# Antibody Fv variants against a Sel1 repeat family protein

The target is a Sel1 repeat family protein from Avibacterium paragallinarum, possibly a single domain of it.

Target sequence: MVLLSFTVLGATPVFSQLNEDLIEQAILSGGEPLQQAFEAADRGEWHKAAKLFPPLAEQGNVGAQFMLAAMFNEGMGVKQDFQQATKWYAKAAEQGLAEAQFSLANAYHEGKGVKTR

Starting Fv, numbered sequentially along each chain: VH: DVQLQESGPSLVKPSQTLSLTCSVTGDSISSDSWSWIRKFPGNRLEYMGYVDEDGDAYYNPSLKSRISITRDTSKNQYYLDLNSVTTEDTATYYCANLDKDYWGQGTLVTVSA VL: DIVLTQSPATLSVTPGNSVSLSCRASQSVFIFLHWYQQKSHESPRLLIKYVYSRPSGIPSRFRGRGRGTRFRLSINSVETEDFGMYFCQQSFFRKYTFGGGTKLEIK

Predicted starting complex, target first:
């Protein structure tokens, strides 16, 4: 299985302490609603995941923003939409998530979901 | 109080099919995913597979040619069939729901002539 | 085909001391990494879900860290009830696997 947005999560360099604290806080603050969304995703229940992630992403949860971006990028549970993917990657990247910063940079390099390079 | 209980033979001969039943009480199996896991004598755990809420099964690739996981929602039970067993299949078999952390007590199945 | 490698295989500790257990994934699993405890003659029990989250009833002395390919479980001030096997488990998109385990034993 090749998931381009998830492929960039591979053997990345050692993350900074600040970046790890960011994702730890997002996971803990997301509580059971976020865990239910992750459970749907890891079981491949993408239609259910597509209902669960958006309210969490709108509330600013960086983990939910990154997952929602990946779902739009791959068309998982939603119609594939690179503009929506880049929008949500940008929100997560603005919060400092390294995985989203990398994904956003890749989108600019490839001209996906952006107006200028 | 949710309970999972494995049942089936404790001794199976090589080349036979190992068949186990998991009986679930206190929760319905129709709305969740239900797994089989085994623990070998050396304390290594192996995830075998699961059946999802639609009745579709997903298997560890190392077992895919030999394994079947099915369910009967009217009996609130799900099943493991492992074909062509060898002595290397000797293990304690657990039924489980990993999302809710429900586990059976485990049942030791010995494969021996 | 995600392999989880746990180290050390055995860790001897005096109660009251702190330990750190390692789990390394052969490829990134992002935050889809969980920790289980199994004491002798018991079924496994979930300690940590999605790297960081302690289910209700899990003591705060258990803490998970990491993401991607490198994860650690810390146990601050080990208690006598903590001895047993510890397994990491990943759930990356239906590719569920367990690590080989770390045995925590009294020194």
């Amino acid at each position: 299985m090749v998931l381009l947005s998830f492929t960039v999560l591979g053997a990345t360099p050692v993350f900074s302490q600040l970046n790890e604290d960011l994702i730890e806080q997002a996971i803990l603050s997301g509580g059971e609603p976020l865990q239910q969304a992750f459970e749907a995703a890891d079981r491949g229940e993408w239609h259910k995941a597509a209902k669960l992630f958006p309210p969490l992403a709108e509330q600013g949860n960086v983990g939910a923003q990154f997952m929602l971006a990946a779902m739009f990028n791959e068309g998982m549970g939603v119609k594939q939409d690179f503009q929506q993917a880049t929008k949500w990657y940008a929100k997560a990247a603005e919060q400092g998530l390294a995985e989203a910063q990398f994904s956003l940079a890749n989108a600019y390099h490839e001209g996906k979901g952006v107006k200028t390079r | 109080d949710v309970q999972l209980q494995e049942s089936g033979p404790s001794l199976v001969k090589p080349s036979q099919t190992l068949s186990l039943t998991c009986s679930v009480t206190g929760d319905s199996i129709s709305s969740d995913s239900w797994s089989w896991i085994r623990k070998f004598p050396g304390n290594r755990l192996e995830y075998m597979g699961y059946v999802d809420e639609d009745g579709d099964a997903y298997y560890n690739p190392s077992l895919k040619s030999r394994i079947s996981i099915t369910r009967d929602t009217s009996k609130n039970q799900y099943y493991l069939d492992l074909n062509s067993v060898t002595t290397e299949d000797t293990a304690t078999y657990y039924c489980a729901n990993l999302d809710k952390d429900y586990w059976g007590q485990g049942t030791l199945v010995t494969v021996s002539a | 085909d995600i392999v989880l490698t746990q180290s050390p295989a055995t860790l001897s500790v005096t109660p009251g001391n702190s330990v750190s257990l390692s789990c390394r994934a052969s490829q990134s699993v992002f935050i889809f990494l969980h920790w289980y405890q199994q004491k002798s003659h018991e079924s496994p029990r979930l300690l940590i879900k999605y790297v960081y989250s302690r289910p209700s009833g899990i003591p705060s002395r258990f803490r998970g860290r990491g993401r991607g390919t490198r994860f650690r479980l810390s146990i601050n001030s080990v208690e006598t009830e903590d001895f047993g096997m510890y397994f990491c488990q990943q759930s990356f998109f239906r590719k569920y696997t367990f690590g080989g385990g770390t045995k925590l034993e009294i020194k």

All structures and outcomes here come from prediction, and no binding has been measured.

## Heavy-chain D32W and light-chain F93L

Heavy-chain Asp32 in CDR-H1 grazes target Arg43, while light-chain Phe93 in CDR-L3 rests against target Leu3, Phe6, Ala41 and Trp46. The variant is strongly disfavored by the calculation. Trp32 lies against Arg43, and Leu93 keeps Trp46 and reaches Met76 but loses its other partners. Leucine may cover this hydrophobic patch less well, though either substitution could be responsible.

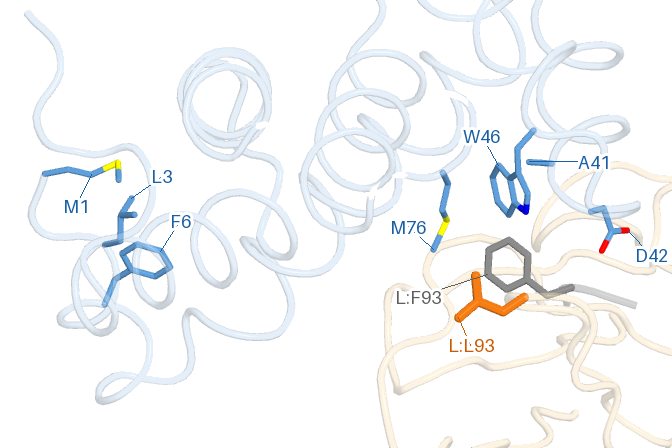
Light-chain F93L near target Leu3, Phe6 and Trp46, with the old side chain gray, the new one orange and target residues blue. Throughout, dashed lines are the polar contacts of just the one model drawn; the description keeps to bonds found in a majority of the models.

## Heavy-chain S33D and light-chain Y52D

Heavy-chain Ser33 brushes target Arg43. Light-chain Tyr52 in CDR-L2 lies across target Ile23, Glu24, Ile27 and Leu28. This pair ranks far worse, with no reliable binding pose. Asp52 would put a negative charge beside a greasy helix face and Glu24, a plausible cause, although S33D may contribute.

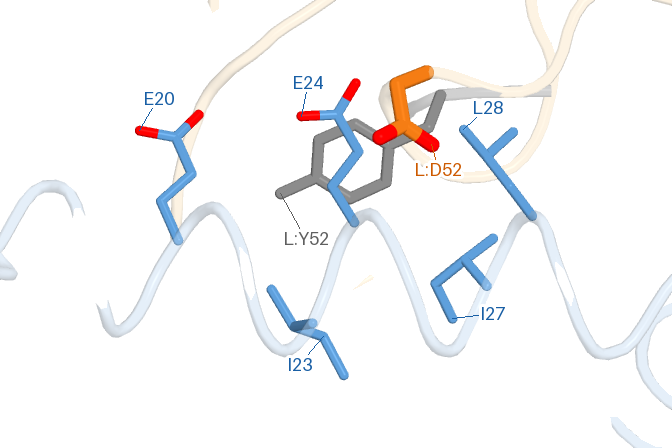
Light-chain Y52D laid onto the parent's pose, near target Ile23, Glu24, Ile27 and Leu28.

## Light-chain K95R

Light-chain Lys95 in CDR-L3 makes only glancing contact with target Met1. Arginine here is predicted to improve binding, and the variant becomes the parent sequence. Arg95 has no lasting target contact. Light-chain Tyr96 gains a hydrogen bond to the target Asp42 backbone, while light-chain Arg65 loses its salt bridge to target Glu20. The contacts offer no clear explanation, so the benefit may be indirect.

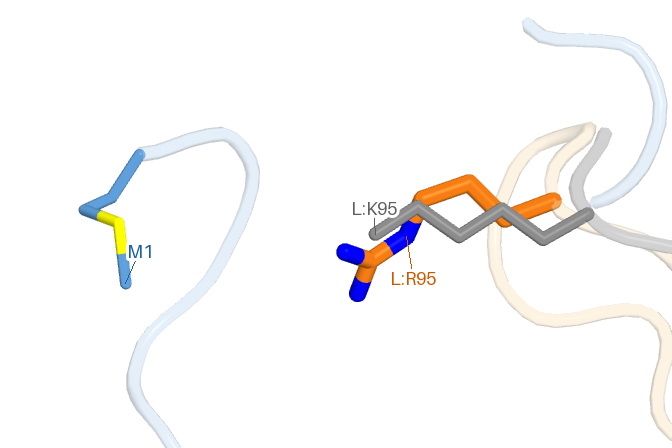
Light-chain K95R with target Met1.

## Light-chain F32Y and Y52S

Light-chain Phe32 in CDR-L1 sits against target Phe38, Asp42 and Met67. Light-chain Tyr52 now covers target Glu20 as well as Ile23, Glu24, Ile27 and Leu28. The calculation heavily disfavors the pair and cannot place the antibody with confidence. One substitution adds a hydroxyl at a largely nonpolar site and the other removes a broad ring, and their effects cannot be separated here.

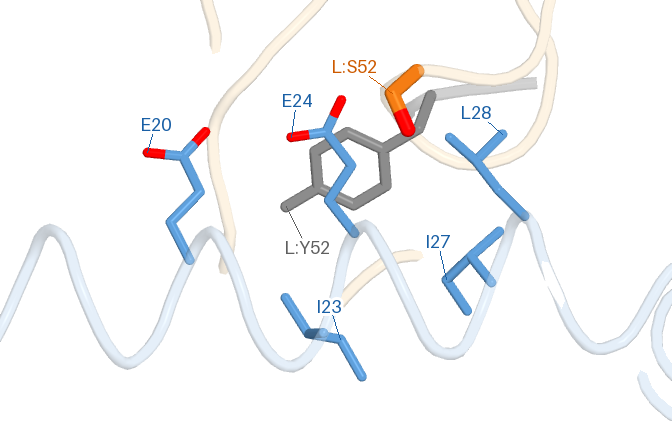
Light-chain Y52S laid onto the parent's pose, near target Glu20, Ile23, Ile27 and Leu28.

## Light-chain S53R

Light-chain Ser53 in CDR-L2 hydrogen-bonds to target Gln35. With arginine, the design ranks much worse. Arg53 leans on target Ile27 and Gln35, but loses the hydrogen bond and forms no salt bridge. A short polar side chain seems to suit this spot better than a long, charged one.

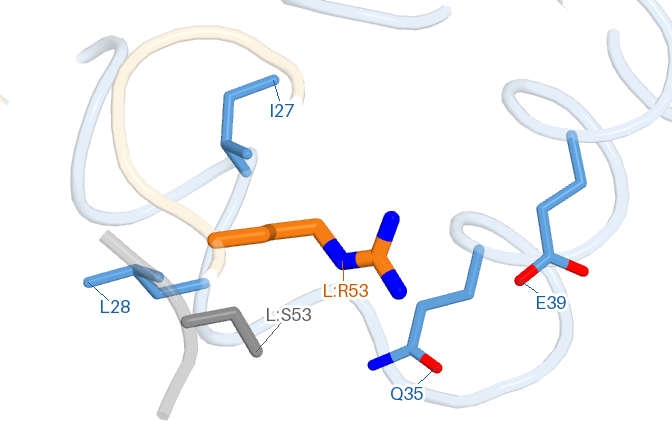
Light-chain S53R near target Ile27, Gln35 and Glu39.

## Light-chain Y52S

Light-chain Tyr52, spanning the target helix from Glu20 to Leu28, now changes alone. Serine is predicted to impair binding severely, and no dependable pose emerges. This substitution is therefore damaging even without F32Y. Like aspartate, serine is probably too small and polar to cover target Ile23, Ile27 and Leu28.

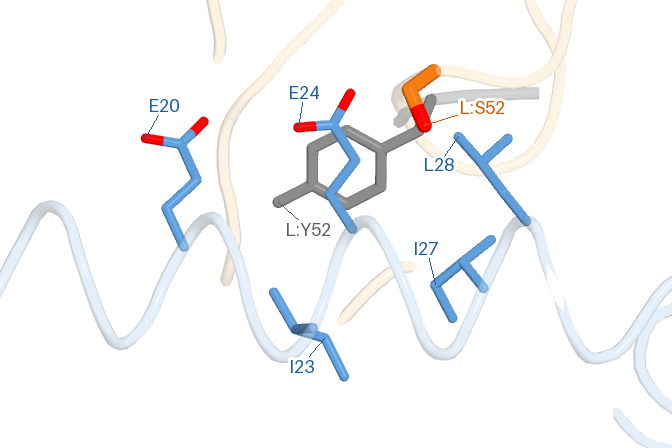
Light-chain Y52S laid onto the parent's pose, beside target Ile23, Glu24, Ile27 and Leu28.

## Light-chain Y52S and F93M

The same substitution at light-chain Tyr52 is joined by one at light-chain Phe93, which in this parent contacts target Leu3, Trp46 and Met67. The variant ranks far worse, and its pose is again uncertain. Met93 does not rescue Y52S, and little can be learned about methionine itself.

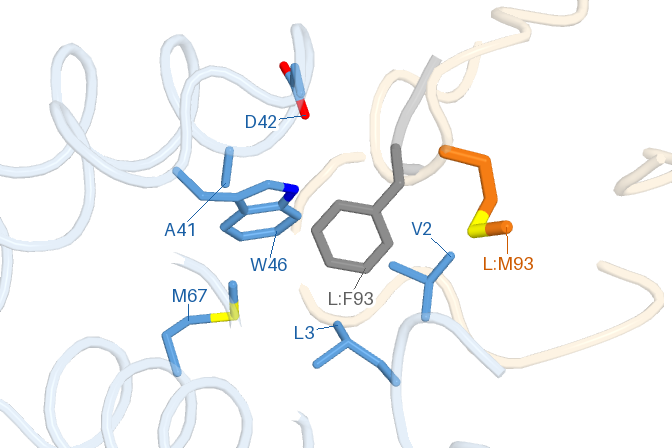
Light-chain F93M laid onto the parent's pose, near target Leu3, Trp46 and Met67.

## Light-chain K49I

Light-chain Lys49, a framework residue, forms a salt bridge with target Glu39. Isoleucine is sharply disfavored by the calculation, which finds no convincing pose. A nonpolar side chain cannot pair with the glutamate, suggesting that this bridge helps anchor the antibody.

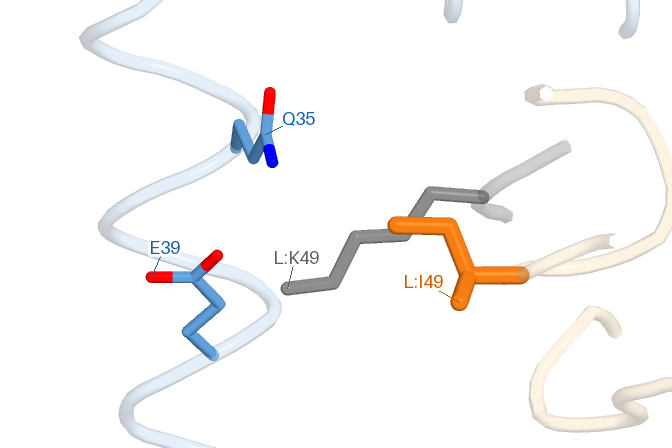
Light-chain K49I near target Gln35 and Glu39.

## Light-chain F93E

Light-chain Phe93, nestled among target Leu3, Trp46 and Met67, is the only residue changed. Glutamate is predicted to impair binding. Glu93 holds no consistent target contact, probably because a carboxylate is a poor partner for these hydrophobic side chains.

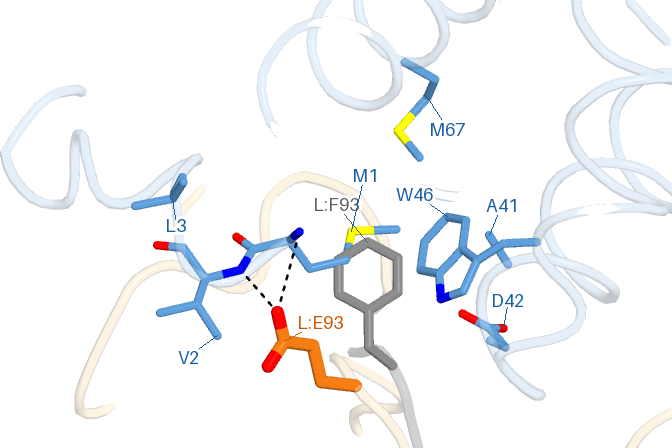
Light-chain F93E near target Leu3, Trp46 and Met67.

## Light-chain S91P and F92W

In CDR-L3, light-chain Ser91 touches and hydrogen-bonds to target Asp42, and light-chain Phe92 contacts target Leu3. The pair is favored by the calculation and is carried forward in the new parent sequence.

Pro91 stays against Asp42 without the hydrogen bond, while Trp92 spreads over target Phe6, Ala41, Asp42 and Trp46. Light-chain Tyr52 gains a hydrogen bond to target Glu20, and light-chain Arg65 regains its salt bridge there. Heavy-chain Tyr50 and light-chain Tyr96 lose hydrogen bonds to the target backbone. The larger ring may fill the patch better while proline stiffens the loop, but this variant cannot apportion the credit.

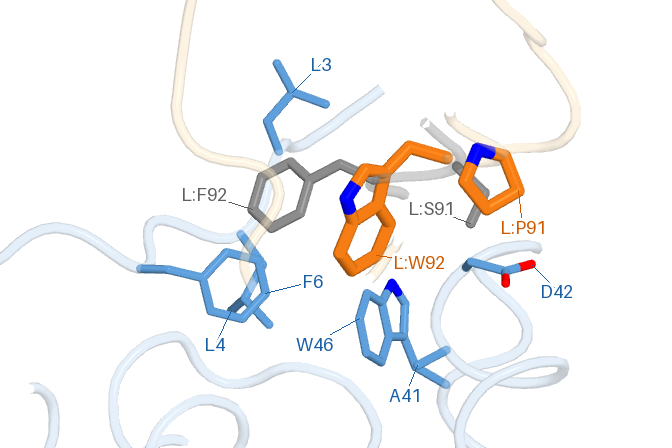
Light-chain S91P and F92W near target Phe6, Ala41, Asp42 and Trp46.

## Light-chain K49Y and Y50L

Light-chain Lys49 pairs with target Glu39. Light-chain Tyr50 in CDR-L2 lies against target Phe38 and Glu39, hydrogen-bonding to Asp42 and the Glu39 backbone. Replacing both is predicted to impair binding greatly.

Tyr49 hydrogen-bonds to Glu39 but lacks the charge, and Leu50 keeps the packing without the hydrogen bonds. The pose shifts, and heavy-chain Asp99 loses its salt bridge to target Arg43. The result fits a need for positive charge at position 49, though Y50L may also matter.

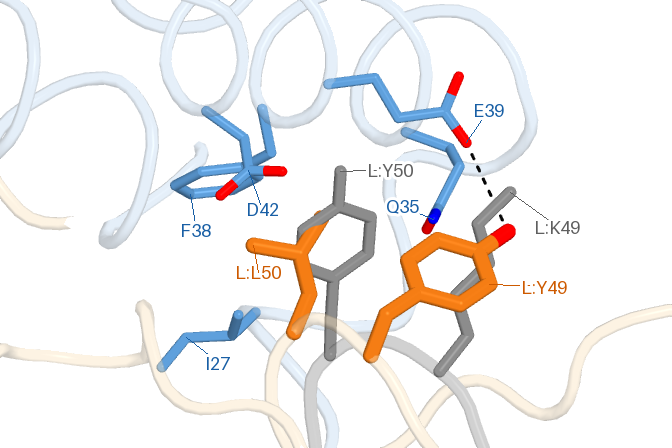
Light-chain K49Y and Y50L near target Phe38, Glu39 and Asp42.

## Light-chain F32R and R94D

Light-chain Phe32 contacts target Phe38, Asp42 and Met67. Light-chain Arg94 in CDR-L3 lies against target Arg43 despite their like charges. The variant ranks worse. Arg32 keeps Phe38 and forms a salt bridge with Asp42 but loses Met67, while Asp94 makes no stable contact. Light-chain Tyr52 and Arg65 also lose polar links to target Glu20. Better charge matching apparently does not make up for the lost contacts.

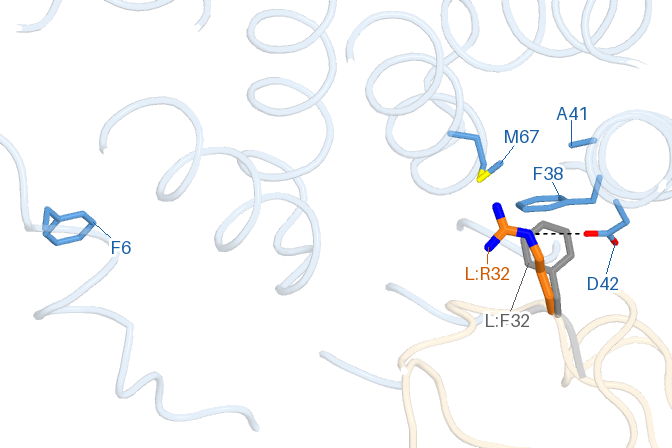
Light-chain F32R near target Phe38, Asp42 and Met67.

## Light-chain P91S

Light-chain Pro91, resting on target Asp42, returns to serine while Trp92 stays. The calculation strongly disfavors the reversion. Ser91 recovers its hydrogen bond to Asp42, but Trp92 loses target Ala41 and Asp42, and light-chain Tyr52 loses its hydrogen bond to target Glu20. Proline thus matters when Trp92 is present, probably by shaping the loop so that the indole can seat.

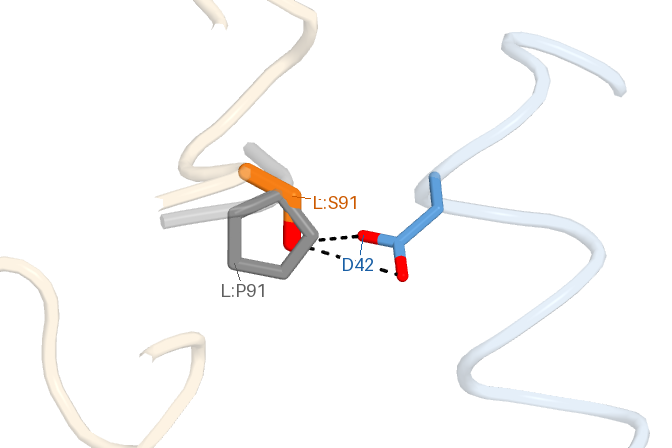
Light-chain P91S beside target Asp42, with the parent laid onto the new pose.

## Light-chain I31R and S53D

Light-chain Ile31 in CDR-L1 touches target Phe38, and light-chain Ser53 hydrogen-bonds to target Gln35. The variant ranks far worse and yields no trustworthy pose. Arg31 would bring charge to a hydrophobic contact, and Asp53 would add acid near an already acidic surface. Either could account for the result.

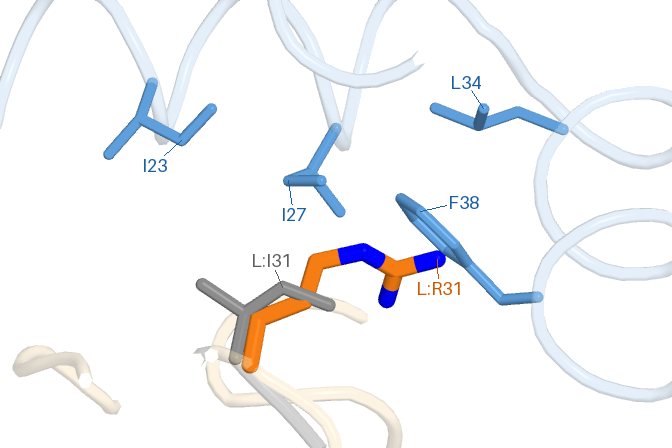
Light-chain I31R laid onto the parent's pose, near target Ile27, Leu34 and Phe38.

## Light-chain Y52F and R94G

Light-chain Tyr52 covers its target helix and hydrogen-bonds to Glu20, while light-chain Arg94 lies against target Arg43. Together the substitutions are predicted to impair binding. Phe52 preserves the packing but not the hydrogen bond, and Gly94 has no persistent target contact. Light-chain Arg65 also loses salt bridges to target Asp21 and Glu24. The missing hydroxyl, the missing arginine or a looser loop could each contribute.

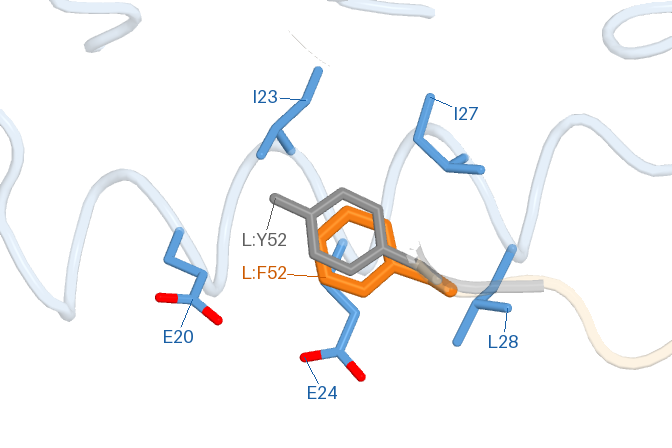
Light-chain Y52F near target Glu20, Ile23, Glu24, Ile27 and Leu28.

## Final design

The best design carries light-chain K95R, S91P and F92W. It ranks far better than the start, and its interface is predicted with confidence.

Final sequence: VH: DVQLQESGPSLVKPSQTLSLTCSVTGDSISSDSWSWIRKFPGNRLEYMGYVDEDGDAYYNPSLKSRISITRDTSKNQYYLDLNSVTTEDTATYYCANLDKDYWGQGTLVTVSA VL: DIVLTQSPATLSVTPGNSVSLSCRASQSVFIFLHWYQQKSHESPRLLIKYVYSRPSGIPSRFRGRGRGTRFRLSINSVETEDFGMYFCQQPWFRRYTFGGGTKLEIK

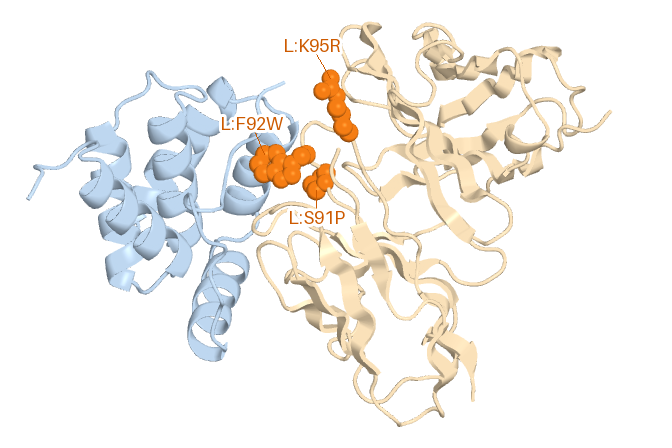
The final complex, with the target pale blue, the binder pale orange and side chains that differ from the start as orange spheres.

## What the target wants from a binder

The predictions favor an interface carried mainly by the light chain, with large nonpolar side chains on the target's hydrophobic patches. Light-chain Tyr52 covers target Ile23, Ile27 and Leu28, while light-chain Ile31 and Phe32 meet target Phe38. Light-chain Trp92 and Phe93 occupy the surface around target Trp46, with Pro91 apparently supporting the loop.

Around these patches, the calculation favors positive charge at light-chain position 49, facing target Glu39, and serine over arginine at position 53, facing Gln35. In the model, light-chain Tyr50 hydrogen-bonds to target Asp42, framework Arg63, Arg65 and Arg67 pair with target acids, and heavy-chain Asp99 pairs with target Arg43, though none is tested alone. Light-chain Arg95 is preferred to lysine for reasons that remain unclear.

The clearest things to avoid, according to these predictions, are a small polar residue at light-chain position 52, an acid at 93, loss of the charge at 49, arginine at 53, and serine at 91 alongside Trp92.